The starting design is a 63-residue minibinder of three helices, set against a DUF4394 domain-containing protein from Planctomycetia.

Target sequence: MATLTVQTSTFAGLNHTSAAASTADNFANDGRTFLLFTNANASARTLTIAANATSRPGFGSIATPATVVTLPGSATNGGLAVVGPFPTERFNDITTGRVSYTLDVATGMTVAAVKLASYL

Starting binder sequence: SAFLKALIQVMQLVFVFRELGRADNPLVKEGRELVKKAQTDPEARKQIIELAPQLLREWEESQ

Here is the predicted structure of the unmutated complex.
Amino acid sequence: MATLTVQTSTFAGLNHTSAAASTADNFANDGRTFLLFTNANASARTLTIAANATSRPGFGSIATPATVVTLPGSATNGGLAVVGPFPTERFNDITTGRVSYTLDVATGMTVAAVKLASYL
Amino acid sequence: SAFLKALIQVMQLVFVFRELGRADNPLVKEGRELVKKAQTDPEARKQIIELAPQLLREWEESQ
Repeated sequence: MATLTVQTSTFAGLNHTSAAASTADNFANDGRTFLLFTNANASARTLTIAANATSRPGFGSIATPATVVTLPGSATNGGLAVVGPFPTERFNDITTGRVSYTLDVATGMTVAAVKLASYL
Repeated sequence: SAFLKALIQVMQLVFVFRELGRADNPLVKEGRELVKKAQTDPEARKQIIELAPQLLREWEESQ
């Protein structure tokens, strides 16, 4: 399990760096962060992004469903996938402000977390 | 890569135009569509590289 470094883009773009993904990673999320995955495997991989659980008094927990994304194999556009952004209300752990995900298989997967800078 | 740098640049500029309520700009609309296409369509990669400086110019001229 790793905490990803979130890289900030600019109007000039970003020469981003990627790291080997693990089967469970997390990243800080401000609502304008996305993930770049590259899948070097021929087979697709399944990305599962945890969502907040919600509870209501008197009704117990009401879970928001996880988001499941298919990450294509390398024959599809070099295995590139862009995932996000992640609305904070749906995806952020309320205590940490981070988003967590799992991969069914991490071998051959690289990932980068990139946030879009706000100019307001 | 040149493509990935341009992709991030287009995403960044499209985001800023959306923050300012200017998402109806034709270059911004084109950028949103090309970002979707470029993930699965290699021909859209060249279009993203070409669009990035045009969108930057549109931003600079709108200041």

Binder helix 1 supplies most of the interface, lying across target strand residues F34, L36, L80 and L116 and the loops around F11 and S118. The end of helix 2 and the following loop meet target N77 and V82, while helix 3 reaches target N77 and F11. Every structure and binding outcome described here is computed rather than measured.

The first step, K36R, changes a helix 2 lysine with no stable target contact. It leaves the predicted hold on the target as it was. The arginine also stays clear of the target, and the starting design remains the running best.

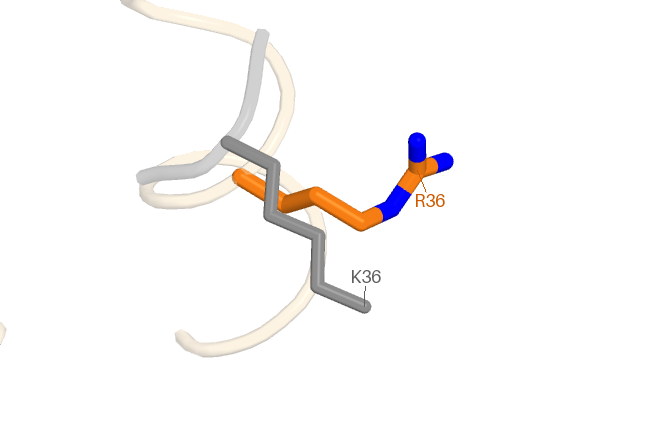
K36R, with no target residue near enough to draw; close-ups show the old side chain gray, the new one orange and target residues blue. Only one of the repeated predictions is pictured each time, with dashes for its possible hydrogen bonds; some don't hold up in repeat predictions, and the text doesn't count them.

R45K replaces a helix 3 arginine that hydrogen-bonds to target N77, including its backbone. The computed result is probably no real difference in affinity. Lysine keeps a bond to N77 but not the backbone one, which therefore seems dispensable. The mutation is not retained.

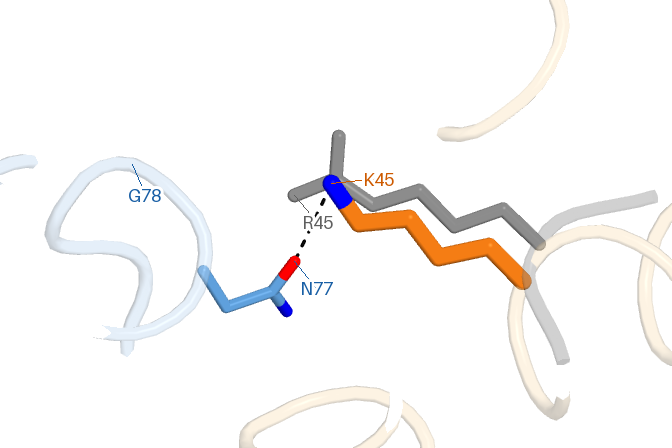
R45K beside target N77 and G78.

N25H alters a binder loop residue that makes no lasting target contact. Introducing it keeps the predicted affinity about level. Histidine is likewise out of reach, and although binder Q12 gains contact with target S9, the running best stands.

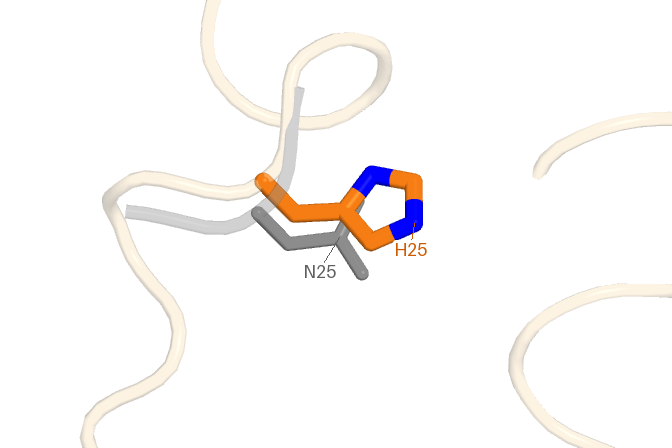
N25H, with no target residue near enough to draw.

T40Q lengthens a binder loop residue that grazes target N77. According to the model, it likely has no effect on binding. Glutamine brushes target T76 and N77, and binder Q39 meets target A81, but these contacts appear peripheral. The mutation is set aside.

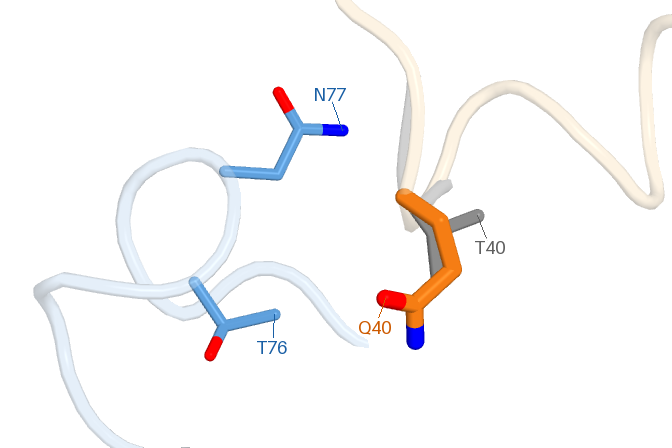
T40Q near target T76 and N77.

The next step combines M11E, E19Y, L20A and R45E. Binder M11 rests on target F34, E19 hydrogen-bonds to target S118 and the Y119 backbone, L20 touches target L120, and R45 bonds to target N77. Predicted binding deteriorates sharply, and no reliable complex emerges. Placing a charge against F34 and losing polar bonds may both contribute, though no single mutation can be blamed.

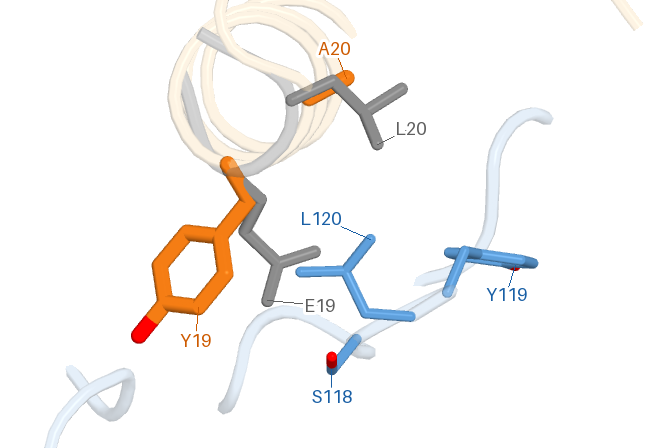
E19Y and L20A overlaid on the earlier pose, with target S118, Y119 and L120.

L4K, I8Q, Q9N and Q12N are made together. Binder L4 lies against target H16 and L80, and I8 against target L14, H16 and L36. Binder Q9 hydrogen-bonds to the target F11 backbone, and Q12 to target S9 and the A117 backbone. The modelled consequence is a large loss in complex formation, with no dependable pose. Plausibly, polar residues suit the greasy patch poorly and the shorter amides cannot reach their partners.

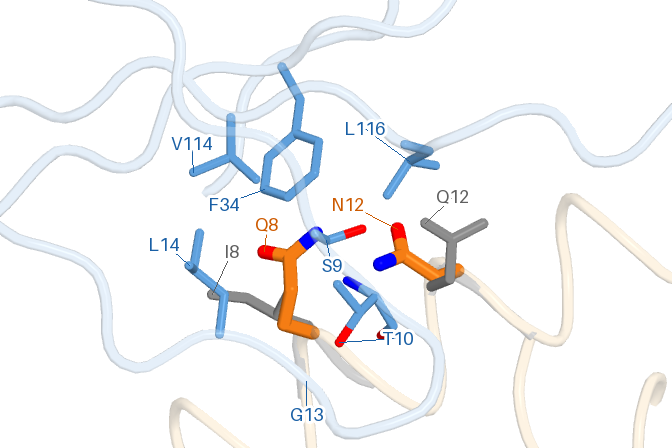
Q12N and I8Q overlaid on the earlier pose, with target S9, L14, F34 and L116.

Q9Y alone replaces the glutamine that bonds to the target F11 backbone and lies along A12 and G13. The predicted hold becomes far looser, and the binder cannot be placed with confidence. This stretch of target backbone probably needs a slender hydrogen-bonding partner, a role that a bulky ring fills badly.

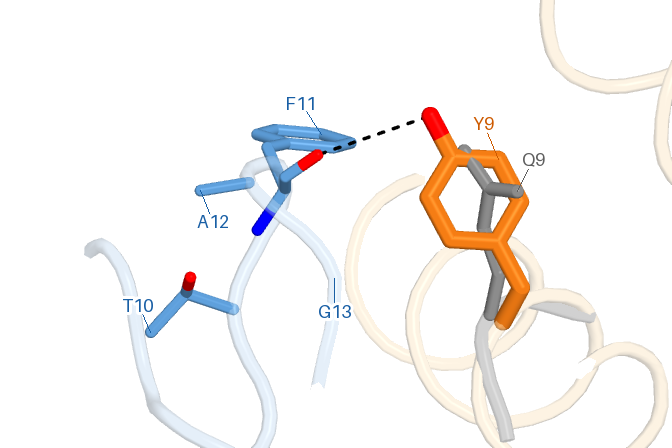
Q9Y beside target T10, F11, A12 and G13.

F3L, Q9D, E19D and A38L follow as a set. Binder F3 covers target L80, Q9 and E19 bond to the target loops around F11 and S118, and the A38 backbone bonds to target N77. The prediction reads as a large loss in affinity, without a trustworthy pose. Aspartate may be too short at either position, but the effects cannot be separated.

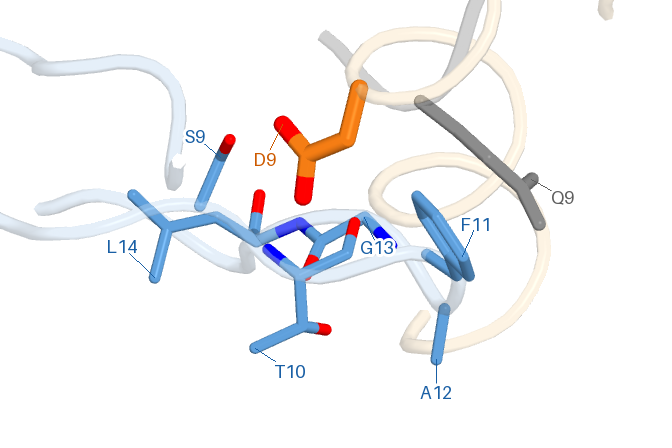
Q9D overlaid on the earlier pose, with target residues S9 through L14.

Another step joins I8V, E19D, R45K and L56F. Binder I8 sits against target L14, H16 and L36, E19 bonds to target S118 and Y119, R45 bonds to target N77, and L56 touches target F11. Introducing the set greatly lowers predicted affinity. Binder V8 only skims its patch, D19 trades its hydrogen bonds for a salt bridge with target R32, and F56 still meets F11. Binder K45 and Q39 both lose their bonds to N77. Since R45K alone was neutral, shortening at positions 8 and 19 is a plausible but unisolated cause.

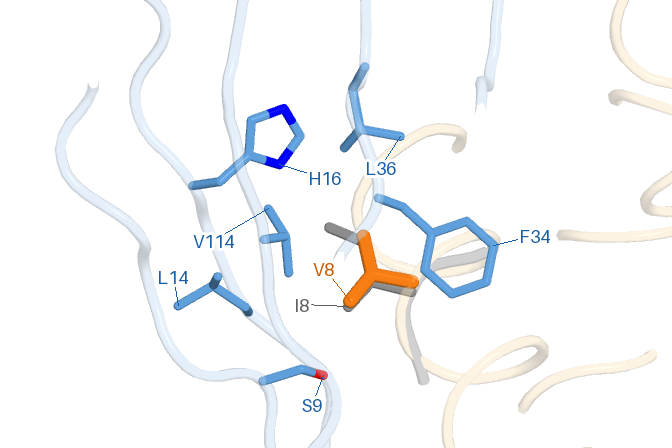
I8V among target L14, H16, F34 and L36.

Q12Y replaces the glutamine that bridges target S9 and the A117 backbone while touching F11 and L116. The model indicates much diminished binding and finds no convincing pose. Tyrosine presumably cannot reproduce the amide's bonding geometry in this confined site.

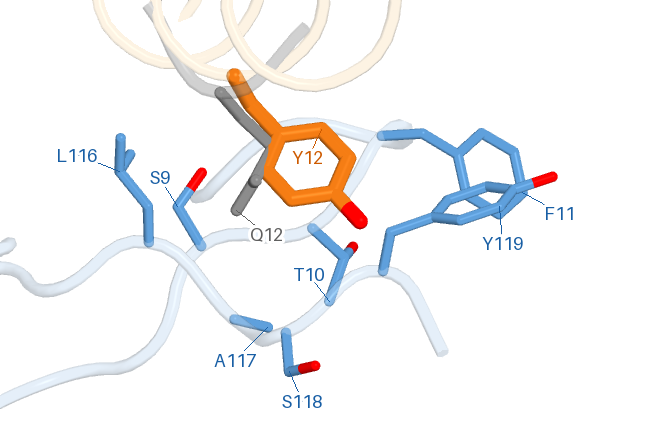
Q12Y among target S9, F11, L116 and A117.

M11A, Q12V, Q39N and L56V shorten several side chains at once. Binder M11 contacts target F34, Q12 bonds to target S9 and A117, Q39 to target N77 and V82, and L56 touches target F11. For this variant, predicted binding falls steeply and the placement is unresolved. Lost nonpolar contact and lost hydrogen bonds could both be responsible.

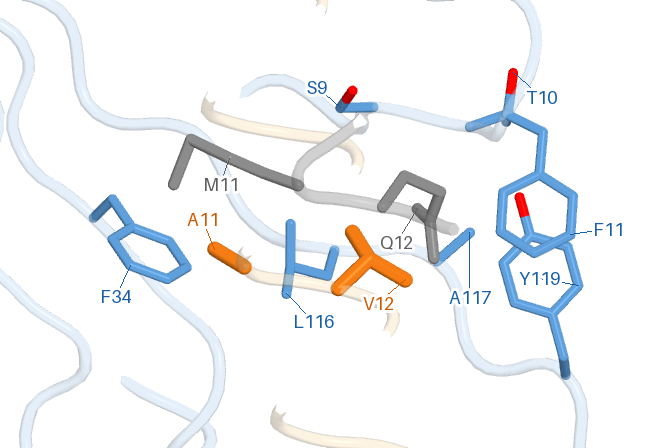
Q12V and M11A with target S9, F11, F34 and L116.

F3I exchanges the ring lying on target L80 for a branched aliphatic group. The computed consequence is a large loss, with no credible complex. A broad aromatic face may cover L80 better, although that contact hardly explains so large an effect.

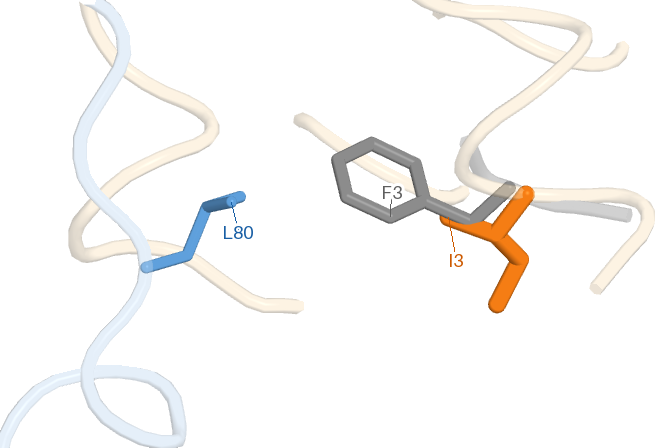
F3I overlaid on the earlier pose, beside target L80.

Q39Y changes a binder loop residue that bonds to the target V82 backbone and, through its own backbone, to target N77. It leaves the predicted hold looser. Tyrosine keeps the N77 bond and leans on target A81, but the V82 interactions disappear, as does the contact of binder L56 with target F11. The ring may shift the binder's seating. The starting design is still the running best.

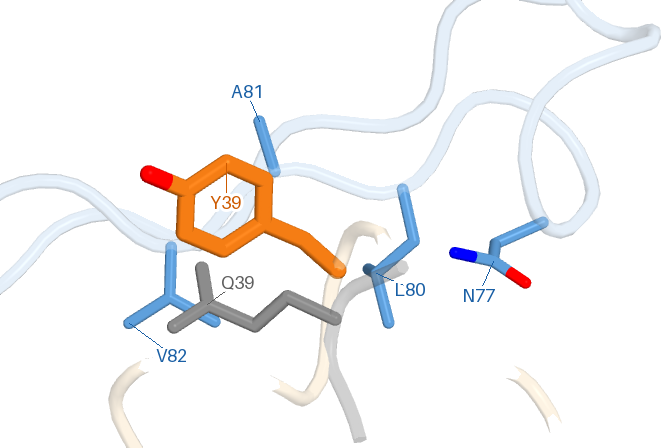
Q39Y near target N77, L80, A81 and V82.

F15E, R45K, L56V and W59Y are introduced together. Binder F15 lies against target R32, L116 and S118, R45 bonds to target N77, and L56 and W59 flank target F11. The computed result is probably a gain in affinity, and all four are carried forward. Binder E15 forms a salt bridge with R32 while still touching L116. Binder K45 bonds to N77, Y59 stays on F11, V56 grazes it, and Q12 adds contact with target S9 and T10. Charge pairing is an attractive explanation, but F15E is never tested alone.

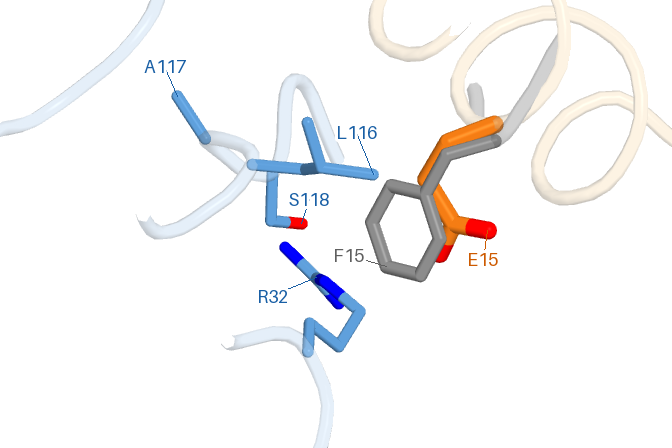
F15E with target R32, L116, A117 and S118.

On this new running best, L4P replaces the leucine against target H16 and L80. Introducing it raises predicted affinity, so it is kept. Proline only brushes H16, and the contacts do not explain the gain. Proline is often tolerated in a helix's first turn and might steady the start of helix 1.

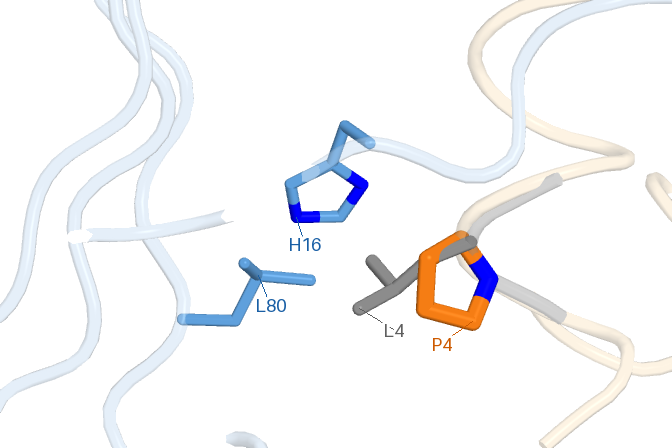
L4P near target H16 and L80.

V16I enlarges a binder residue that now touches only target Y119. By the model, it likely enhances binding, and it joins the running best. Isoleucine reaches both target F11 and Y119, its extra carbon apparently filling space between the rings. Binder Q9 gains a bond to the target A12 backbone, binder E60 meets F11, and a like-charge approach between binder R18 and target R32 disappears, though binder I8 loses contact with target G13 and L14.

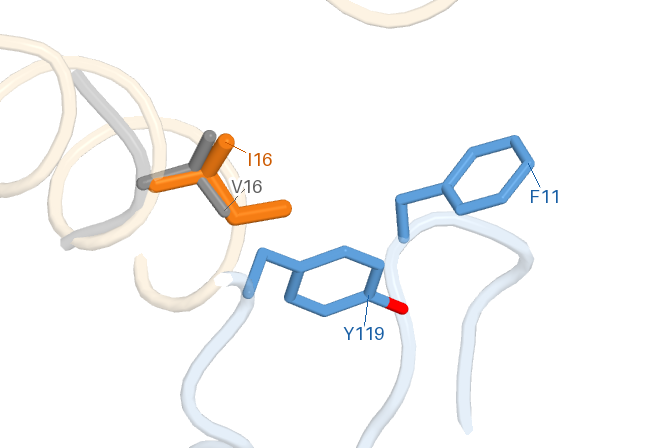
V16I with target F11 and Y119.

Q12V, on its own, removes the amide bonded to target S9 and the A117 backbone. Predicted binding deteriorates greatly, and the mutation is dropped. Valine touches target S9, T10, F11 and L116 but makes neither hydrogen bond. Binder I16 also loses target F11, and binder K45 its bond to target N77. With tyrosine also unfavorable here, nonpolar contact seems unable to substitute for glutamine's bonds.

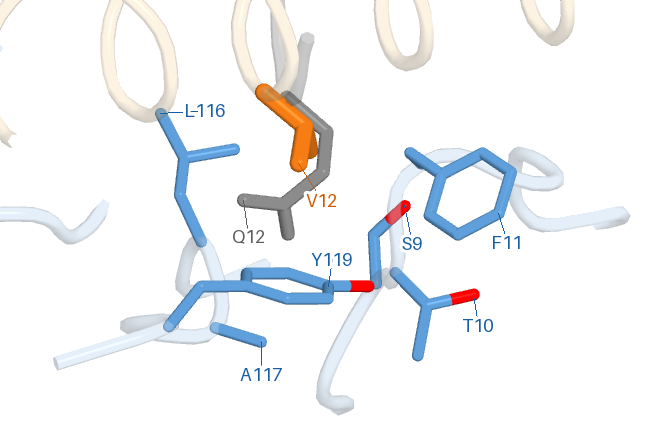
Q12V among target S9, T10, F11, L116 and A117.

The overall best design carries L4P, F15E, V16I, R45K, L56V and W59Y. It has a confidently modelled interface and is predicted to bind far better than the starting design.

Final binder sequence: SAFPKALIQVMQLVEIFRELGRADNPLVKEGRELVKKAQTDPEAKKQIIELAPQLVREYEESQ

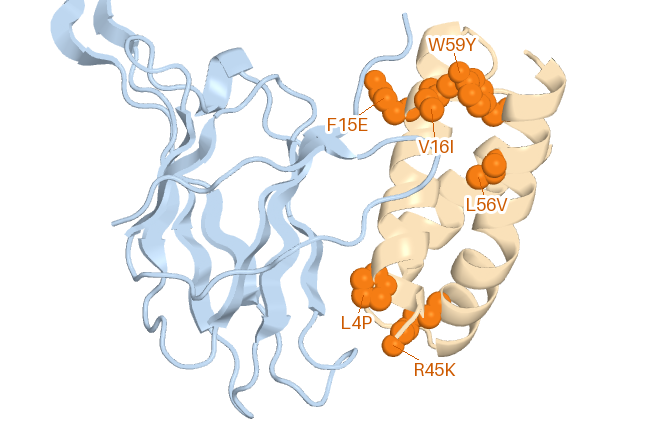
The final complex, with the target pale blue, the binder pale orange and side chains that differ from the start as orange spheres.

The predictions favor a binder anchored through helix 1, with glutamine at position 9 bonding to the target F11 and A12 backbone, glutamine at 12 bridging target S9 and A117, and phenylalanine at 3 covering target L80. Isoleucine at 16 suits target F11 and Y119, binder L13, V56, Y59 and E60 further enclose F11, and proline is preferred to leucine at 4.

Evidence from combined mutations more tentatively favors nonpolar I8 and M11 over target L36 and F34, and full-length E19 for target S118 and Y119. It also supports E15 beside target R32, although their salt bridge is not evident in the final model. Either lysine or arginine at binder position 45 serves target N77, and the substitutions tried at 25, 36 and 40 matter little. The predictions argue against tyrosine at 9, 12 or 39, valine at 12, isoleucine at 3, and shortening several side chains of the helix 1 binding face together.